User: My target is the SPOR domain of the cell division protein FtsN from Caulobacter vibrioides. The site spans a helix, several strands and neighbouring loops, and the binder is a nanobody.

Target: AVSTGPASVQIGALSSPALADKAWAEAVRLAPGLAAGKGKKVETVDKNGTTLYRTSVTGFATREAAKAFCEAIAASGKSCFVK

Starting nanobody: EVQLVESGGGLVQAGGSLRLFCAASGFTFDDDVIAWLRQAPGKRREWVADIYIGSVAHYADSVKDRFTISRDNAKNTVSLQMNSLKPEDTAIYFCARVKDPDLNGGDYSDDDFDYWGQGTQVTVSS

Predicted starting complex, target first:
Amino acid sequence: AVSTGPASVQIGALSSPALADKAWAEAVRLAPGLAAGKGKKVETVDKNGTTLYRTSVTGFATREAAKAFCEAIAASGKSCFVK
Amino acid sequence: EVQLVESGGGLVQAGGSLRLFCAASGFTFDDDVIAWLRQAPGKRREWVADIYIGSVAHYADSVKDRFTISRDNAKNTVSLQMNSLKPEDTAIYFCARVKDPDLNGGDYSDDDFDYWGQGTQVTVSS
Repeated sequence: AVSTGPASVQIGALSSPALADKAWAEAVRLAPGLAAGKGKKVETVDKNGTTLYRTSVTGFATREAAKAFCEAIAASGKSCFVK
Repeated sequence: EVQLVESGGGLVQAGGSLRLFCAASGFTFDDDVIAWLRQAPGKRREWVADIYIGSVAHYADSVKDRFTISRDNAKNTVSLQMNSLKPEDTAIYFCARVKDPDLNGGDYSDDDFDYWGQGTQVTVSS
């Protein structure tokens, strides 16, 4: 079941859907306990004529939970932005 | 209510070092993305470095291995340590808060930032 909640974290803006899926899976793997049951959101954005796939881990109950996830994956050098 | 203030600029000889500081009031940095940008005379403002939650940092190629961005959440500051300075580093340096980062590195436009400092001048003499 996919967790619900208002908070999410952005983990990348990738050049293809396949790369977005890979980035999401990598982020979840870096903090599996915190990512359990969390969802994926991939949305297109247009940056100077280039389509990017903005990728998020979704379903955090609070901003504090989202922040904890970001801090956990930062230990592995992964950038993360709490929305 | 939200303010960013830069400090630490000055005149330094080529090969020298400076440390810049960006202090926030009206909010805490701890989950914000903060960037340093610079504008040399007659040139467009360019991105220098940014720092994400957990101190994950990125750098422009022109400053990589010479500059280090860091954050001190207890003091609510972000700093930029600048080593091996070159005359080409002469510019006004600004800190700014990123409102919607792409996480792909520093291809920012001015509308990607919601708050800016006033800037601090760095001058590197030969």

How should I read the results?

Model: Every structure and outcome here is computed, not measured. Numbering runs sequentially along each chain, without an antibody scheme. Residues belong to the binder unless labelled as the target's, and each round builds on the running best.

User: The first round combines F29I, V56N and N104D. F29 has no steady contact, V56 in CDR2 rests against target A74, G77, K78 and S79, and N104 in CDR3 hydrogen-bonds to the target's A13 backbone. Would skipping this mean missing a better binder?

Model: No, predicted binding declines. N56 hydrogen-bonds to the backbone of target A74 and K78, while D104 loses its hydrogen bond. Giving up valine's nonpolar packing may hurt, but no mutation is isolated.

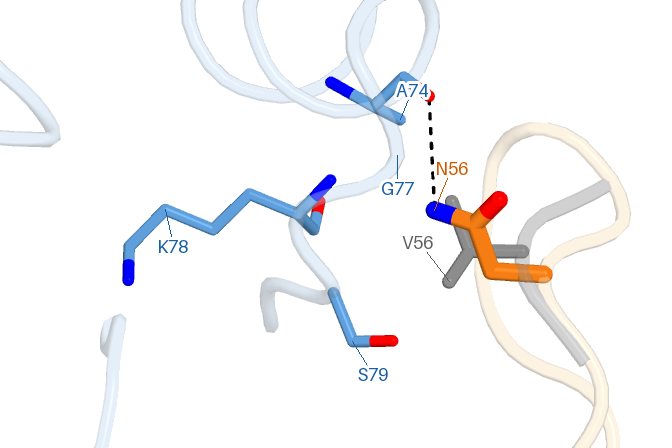
V56N beside target A74, G77, K78 and S79, with the old side chain gray, the new one orange and target residues blue. These views use one predicted model apiece and draw its polar contacts as dashes; only those that persist from model to model count as bonds in the text.

User: I53 in CDR2 nestles against target K67, C70, E71 and C80. True or false: I53W would cost some binding.

Model: True, and the predicted loss is large. The tryptophan cannot be placed reliably, and may be too bulky for this spot between helix and loop.

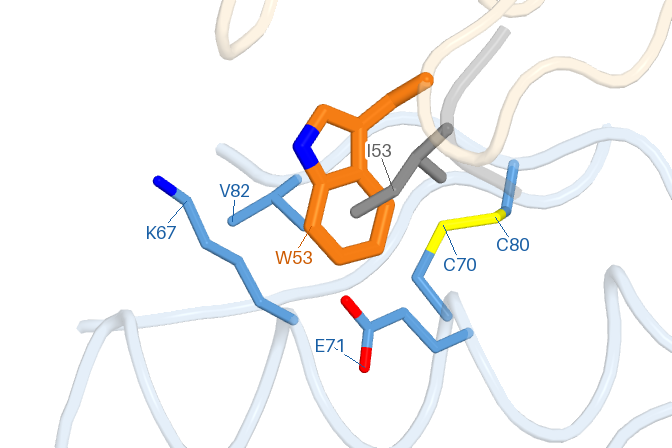
I53W with target K67, C70, E71, C80 and V82.

User: Next come G54Y, D100E and L103F. G54 in CDR2 grazes target A74. In CDR3, D100 forms a salt bridge with target R54, and L103 lies against target Q10, I11, G12, S79 and C80. Is the set expected to enhance or reduce affinity?

Model: It is expected to enhance it, and becomes the running best. Y54 hydrogen-bonds to the target's K67 backbone and covers target C70, E71 and A74. E100 keeps the salt bridge, and F103 adds target F81 to leucine's contacts. The two rings plausibly bury more surface, though the credit belongs to the set.

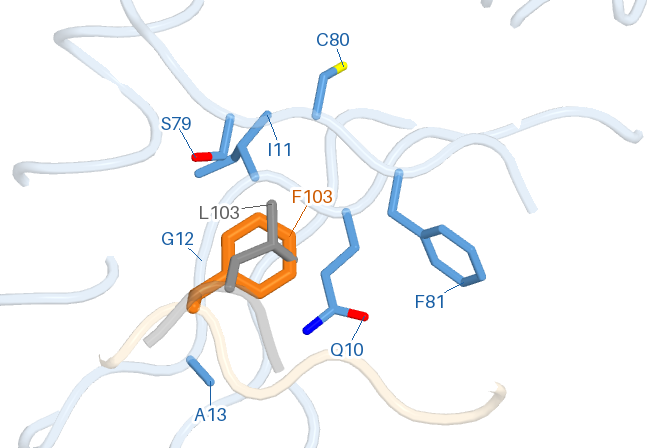
L103F with target Q10, I11, G12, A13, S79, C80 and F81.

User: Imagine changing the running best only by G106E, at a CDR3 glycine with no lasting target contact. How would affinity compare?

Model: Predicted affinity is roughly unchanged, so the running best stands. E106 finds no partner either, which may explain the indifference, although N104 loses its hydrogen bond to target A13.

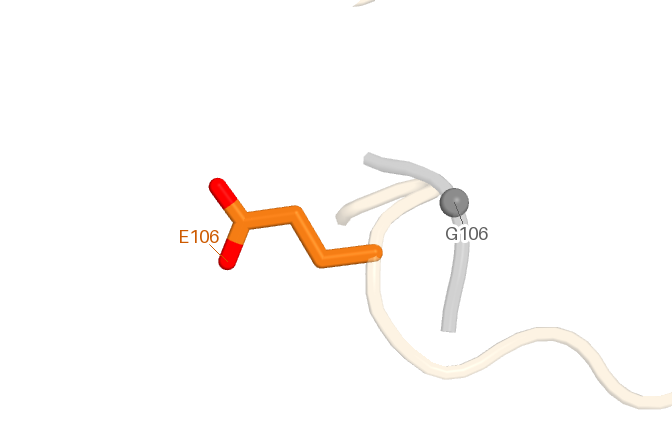
G106E, with no target residue near enough to draw.

User: D31 in CDR1 pairs with target R63, and V56 touches target A74, K78 and S79. How would D31E with V56H change the interaction?

Model: It is predicted to weaken greatly. E31 keeps the salt bridge. H56 hydrogen-bonds to the target's A74 backbone and contacts target A74 and G77, while Y54 loses its hold on target K67, C70 and E71. Histidine may displace CDR2, though D31E could contribute.

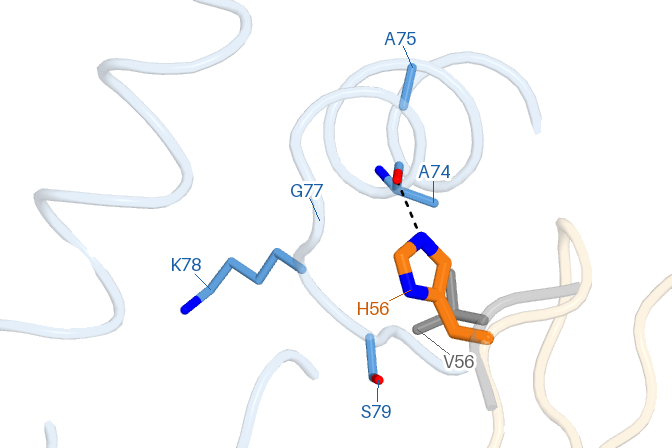
V56H with target A74, A75, G77, K78 and S79.

User: I'm tempted to drop the combination Y54G, F103L and D107Q. Y54 lies on the target helix, F103 spans target Q10 to G12 and S79 to F81, and the D107 backbone hydrogen-bonds to target K47. Would I miss a better binder?

Model: No, drop it, as modelled binding declines. G54 only brushes target A74, and Q107 loses the hydrogen bond. L103 gives up target F81 but gains a backbone hydrogen bond to target S79. Reduced aromatic packing is a possible cause.

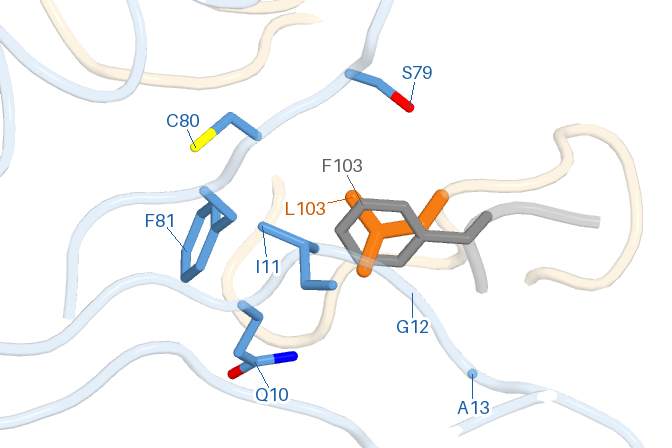
F103L with target Q10, I11, G12, A13, S79, C80 and F81.

User: Y54, N104 and D107 make hydrogen bonds with target K67, A13 and K47, respectively. True or false: Y54G, N104D and D107E together would cost binding.

Model: False, predicted binding is retained, and the running best stays. All three new residues make only glancing contact, so the contacts don't explain this well. The previous round also removes Y54, which hints that keeping F103 matters more, although the other mutations differ too.

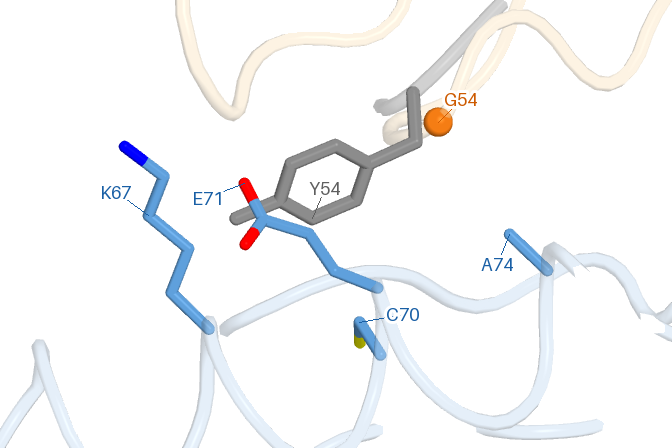
Y54G with target K67, C70, E71 and A74.

User: Neither F29 in CDR1 nor G106 touches the target consistently. Is F29I with G106E expected to be affinity-enhancing or affinity-reducing?

Model: It is expected to be enhancing, and both join the running best. Neither new residue makes steady contact, but the P101 backbone gains a hydrogen bond to target Q10. Since G106E alone is neutral, F29I appears to matter, alone or in partnership, perhaps by altering how the loops sit.

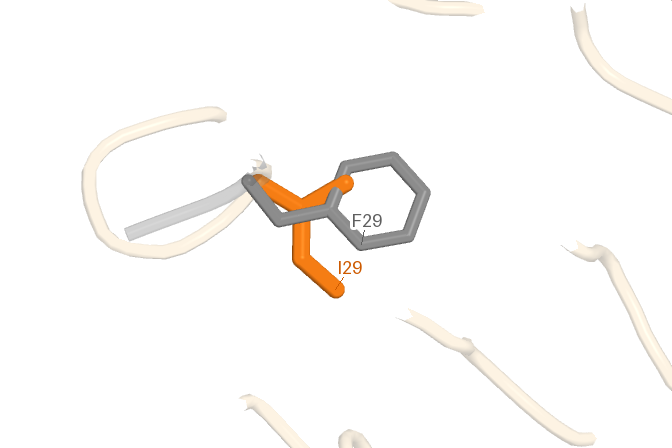
F29I, with no target residue close enough to show.

User: Picture the running best with only K99F, at a CDR3 lysine that skims target F81. How would affinity compare?

Model: Predicted affinity is probably lower. F99 also just skims target F81, so the ring gains no real packing. The contacts offer no clear reason for a decline.

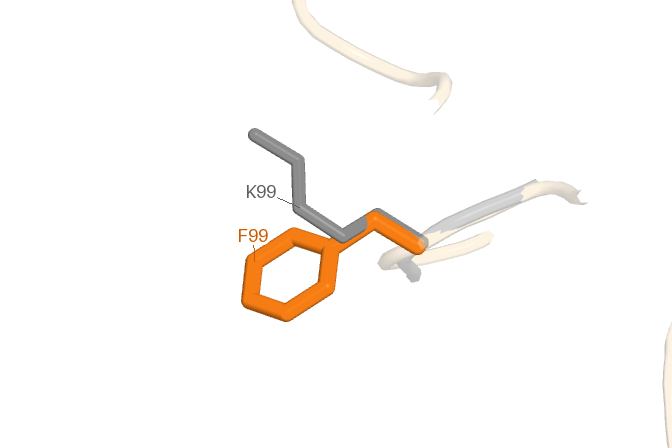
K99F, with no target residue within drawing range.

User: Y54 contacts target K67, C70 and E71. D102 in CDR3 forms a salt bridge with target R54, hydrogen-bonds with target Q10 and K47, and touches target V45. How would Y54N with D102G change the interaction?

Model: It would weaken sharply, by the predictions. N54 hydrogen-bonds to the backbone of target C70 and K78 instead, and G102 makes just a backbone hydrogen bond with target A13. D31 and I53 lose packing against target K67, and V33 against target F81, suggesting that the pair unsettles the wider interface.

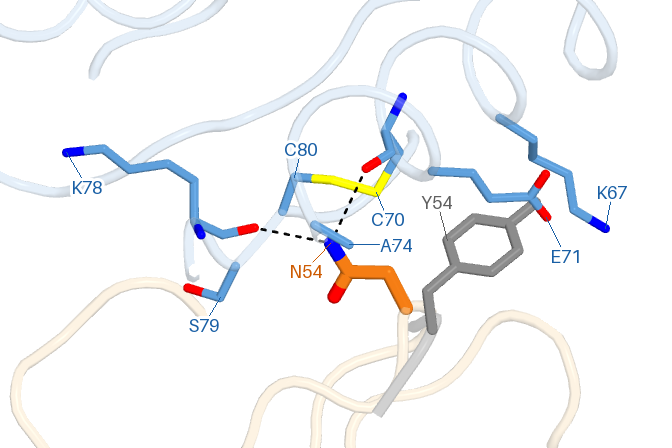
Y54N with target K67, C70, E71, A74, K78, S79 and C80.

User: Y52 sits against target S79 and C80, I53 against target K67 and C70, and Y54 along the same helix. If I leave out the variant with Y52I, I53W and Y54N, do I miss a better binder?

Model: No, computed binding falls steeply. None of the three new residues has a dependable position. This echoes I53W alone, so the tryptophan may be enough to explain it.

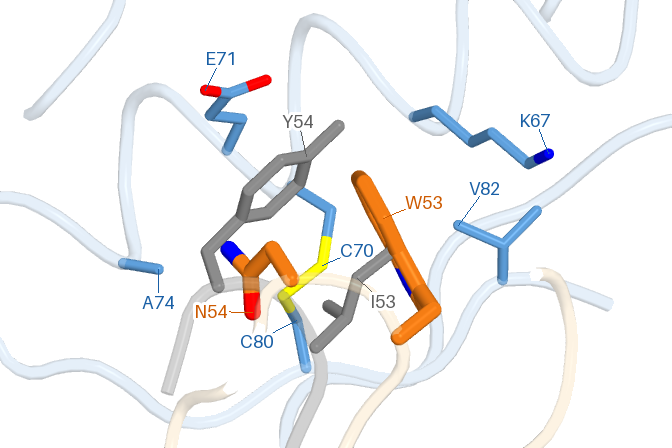
I53W and Y54N with target K67, C70, E71, A74, C80 and V82.

User: Take Y54G, D102G and S109D. Y54 holds the target helix, D102 engages target Q10, V45, K47 and R54, and S109 in CDR3 grazes target K47 and N48. True or false: these would cost binding.

Model: Probably true, as the prediction leans toward a loss. All three replacements hardly reach the target. D31 loses its salt bridge to target R63, while D30 pairs with target K67 but nears the like-charged target E71. Two added glycines may loosen the loops.

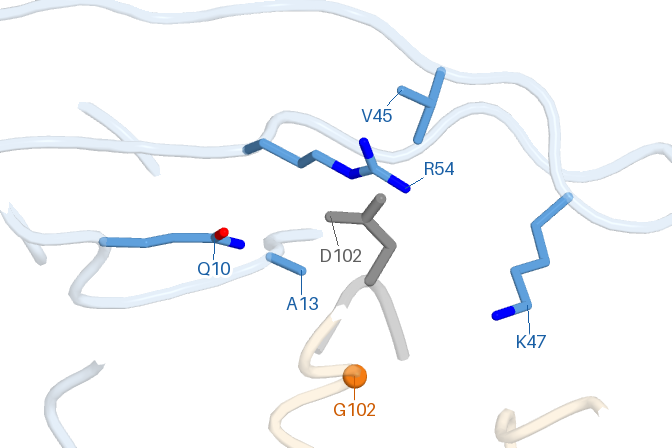
D102G with target Q10, A13, V45, K47 and R54.

User: I53 contacts target K67 and C70. D107 lightly touches target K47, N48 and L52, and Y108 brushes target N48. Should I expect I53F, D107W and Y108Q together to enhance or reduce affinity?

Model: Expect a large reduction. F53 contacts target K67, C70, E71 and C80, W107 lies against target K47, T50 and L52, and Q108 grazes target K47. However, D31 loses its bridge to target R63, and Y54 its hydrogen bond to target K67. A ring at binder position 53 may again crowd its neighbours, though this round doesn't isolate it.

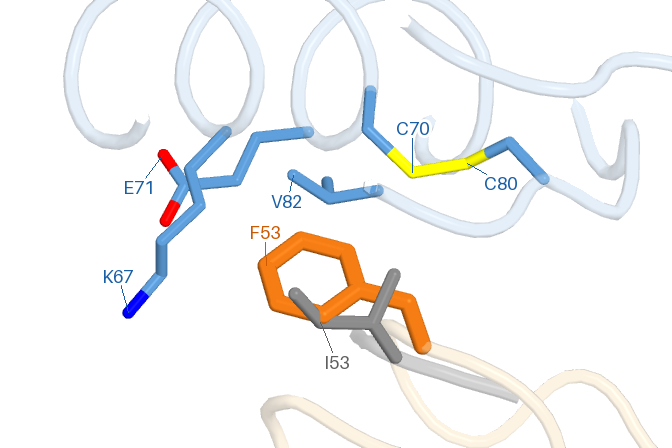
I53F with target K67, C70, E71, C80 and V82.

User: Imagine a version differing by V56R, D102P and F103I. V56 rests on target A74, K78 and S79, D102 has its network around target R54, and F103 now only grazes target A13. How would affinity compare?

Model: Modelled affinity is far lower. R56 shifts to target A74 and G77, and P102 loses the aspartate's network, although I103 fits against target Q10, I11, G12, S79 and C80. Arginine may suit the surface near target K78 poorly, and proline may constrain CDR3, but their effects can't be separated.

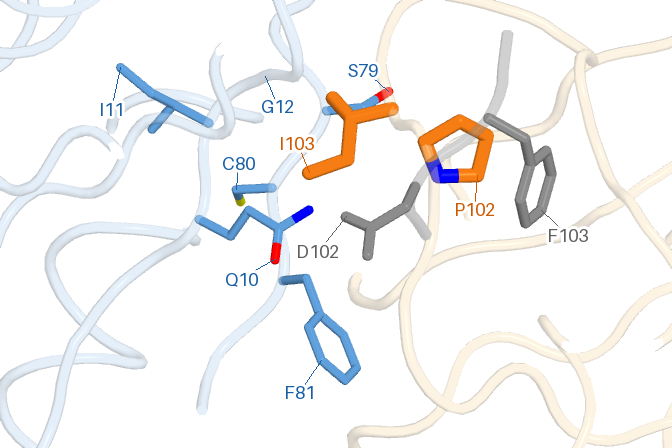
F103I and D102P, with the old binder laid onto the new pose, beside target Q10, I11, G12, S79, C80 and F81.

User: S109 only just reaches target K47 and N48. How would S109Y change the interaction?

Model: It is predicted to strengthen slightly, and S109Y enters the running best. Y109 packs against both residues, and N104 gains contact with target L52. The larger side chain probably spans a gap that serine leaves open.

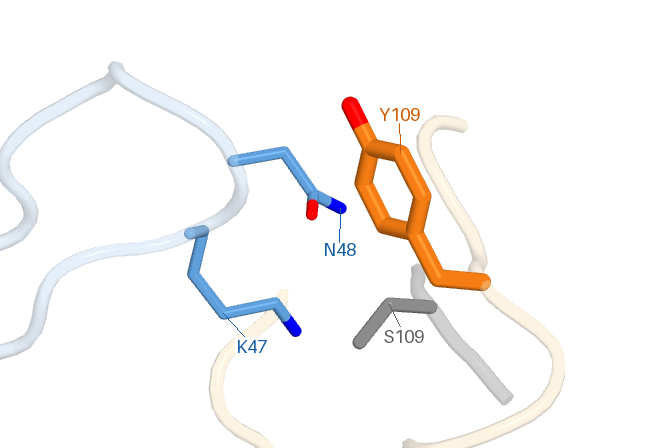
S109Y with target K47 and N48.

User: D102 still engages target Q10, V45, K47 and R54. Would dropping D102V from the panel mean missing a better binder?

Model: No, it is predicted to bind about the same, and D102 stays. V102 leans on target K47, while E100 gains a hydrogen bond to target Q10 and the P101 backbone gains one to target R54. Neighbours seem to compensate, so lost charge alone is unlikely to explain the glycine and proline rounds.

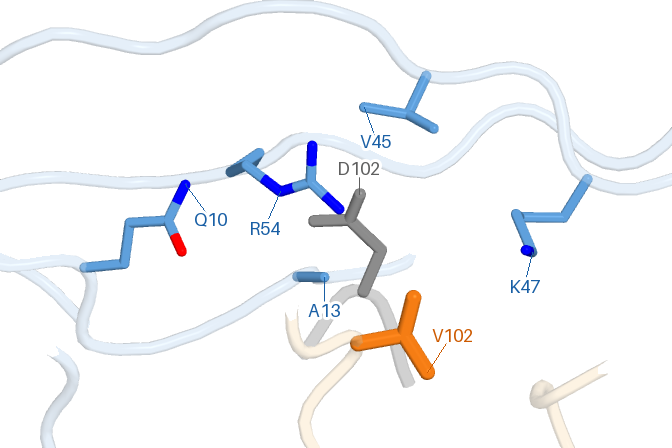
D102V with target Q10, A13, V45, K47 and R54.

User: E100 forms salt bridges with target R54 and K83. True or false: E100D would cost some binding.

Model: False, computed binding is retained, and E100 stays. The shorter D100 scarcely reaches target R54, F81 and K83, while Y109 gains a hydrogen bond to the target's K47 backbone. Those salt bridges may add little net benefit.

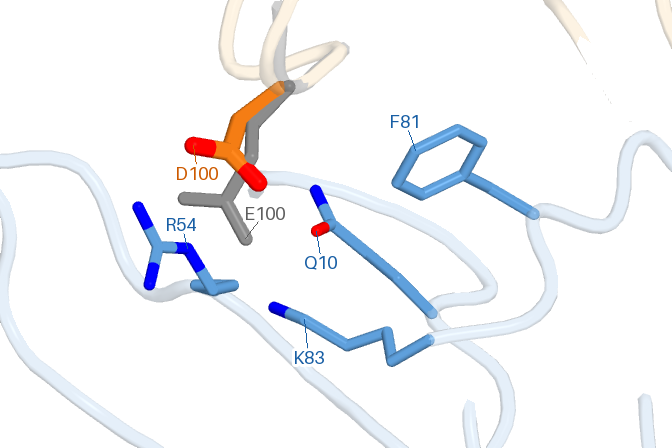
E100D with target Q10, R54, F81 and K83.

User: Which design is best overall?

Model: The one carrying F29I, G54Y, D100E, L103F, G106E and S109Y. It is predicted to bind far better than the start, with a confidently modelled interface.

Final nanobody: EVQLVESGGGLVQAGGSLRLFCAASGFTIDDDVIAWLRQAPGKRREWVADIYIYSVAHYADSVKDRFTISRDNAKNTVSLQMNSLKPEDTAIYFCARVKEPDFNGEDYYDDDFDYWGQGTQVTVSS

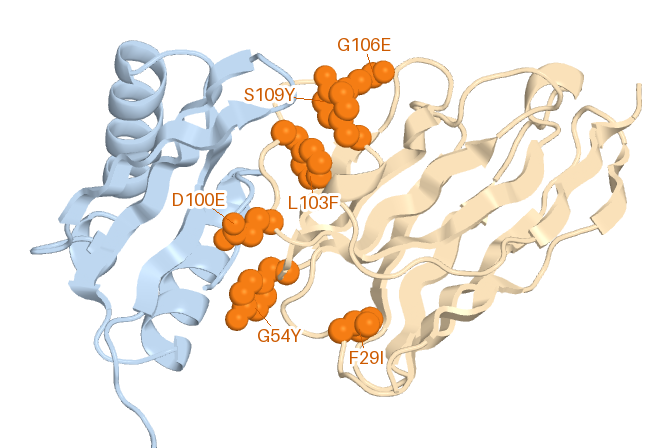
The final complex, with the target pale blue, the binder pale orange and side chains that differ from the start as orange spheres.

User: What does this target want from a binder?

Model: The predictions favor a closely fitted CDR2 against the target's helix and following loop, with Y52 on target S79 and compact, branched, nonpolar side chains at I53 and V56. Tyrosine at binder position 54 adds helix contact, though one combination does as well without it.

In CDR3 they favor P101 against target Q10 and F81, and slightly favor tyrosine at 109 beside target K47 and N48. Phenylalanine at 103 seems useful, although its modelled contacts vary. Away from the interface, they favor I29 in the presence of E106.

Acidic binder residues meet the site's positive charges: D31 pairs with target R63 and K67, E100 and D102 with target R54, and D112 with target K47. Still, aspartate at 100 and valine at 102 are each tolerated.

The predictions argue most clearly against bulky aromatics at binder position 53. They also disfavor combinations with larger polar or charged residues at 56 or with glycine or proline at 102, and probably phenylalanine at 99.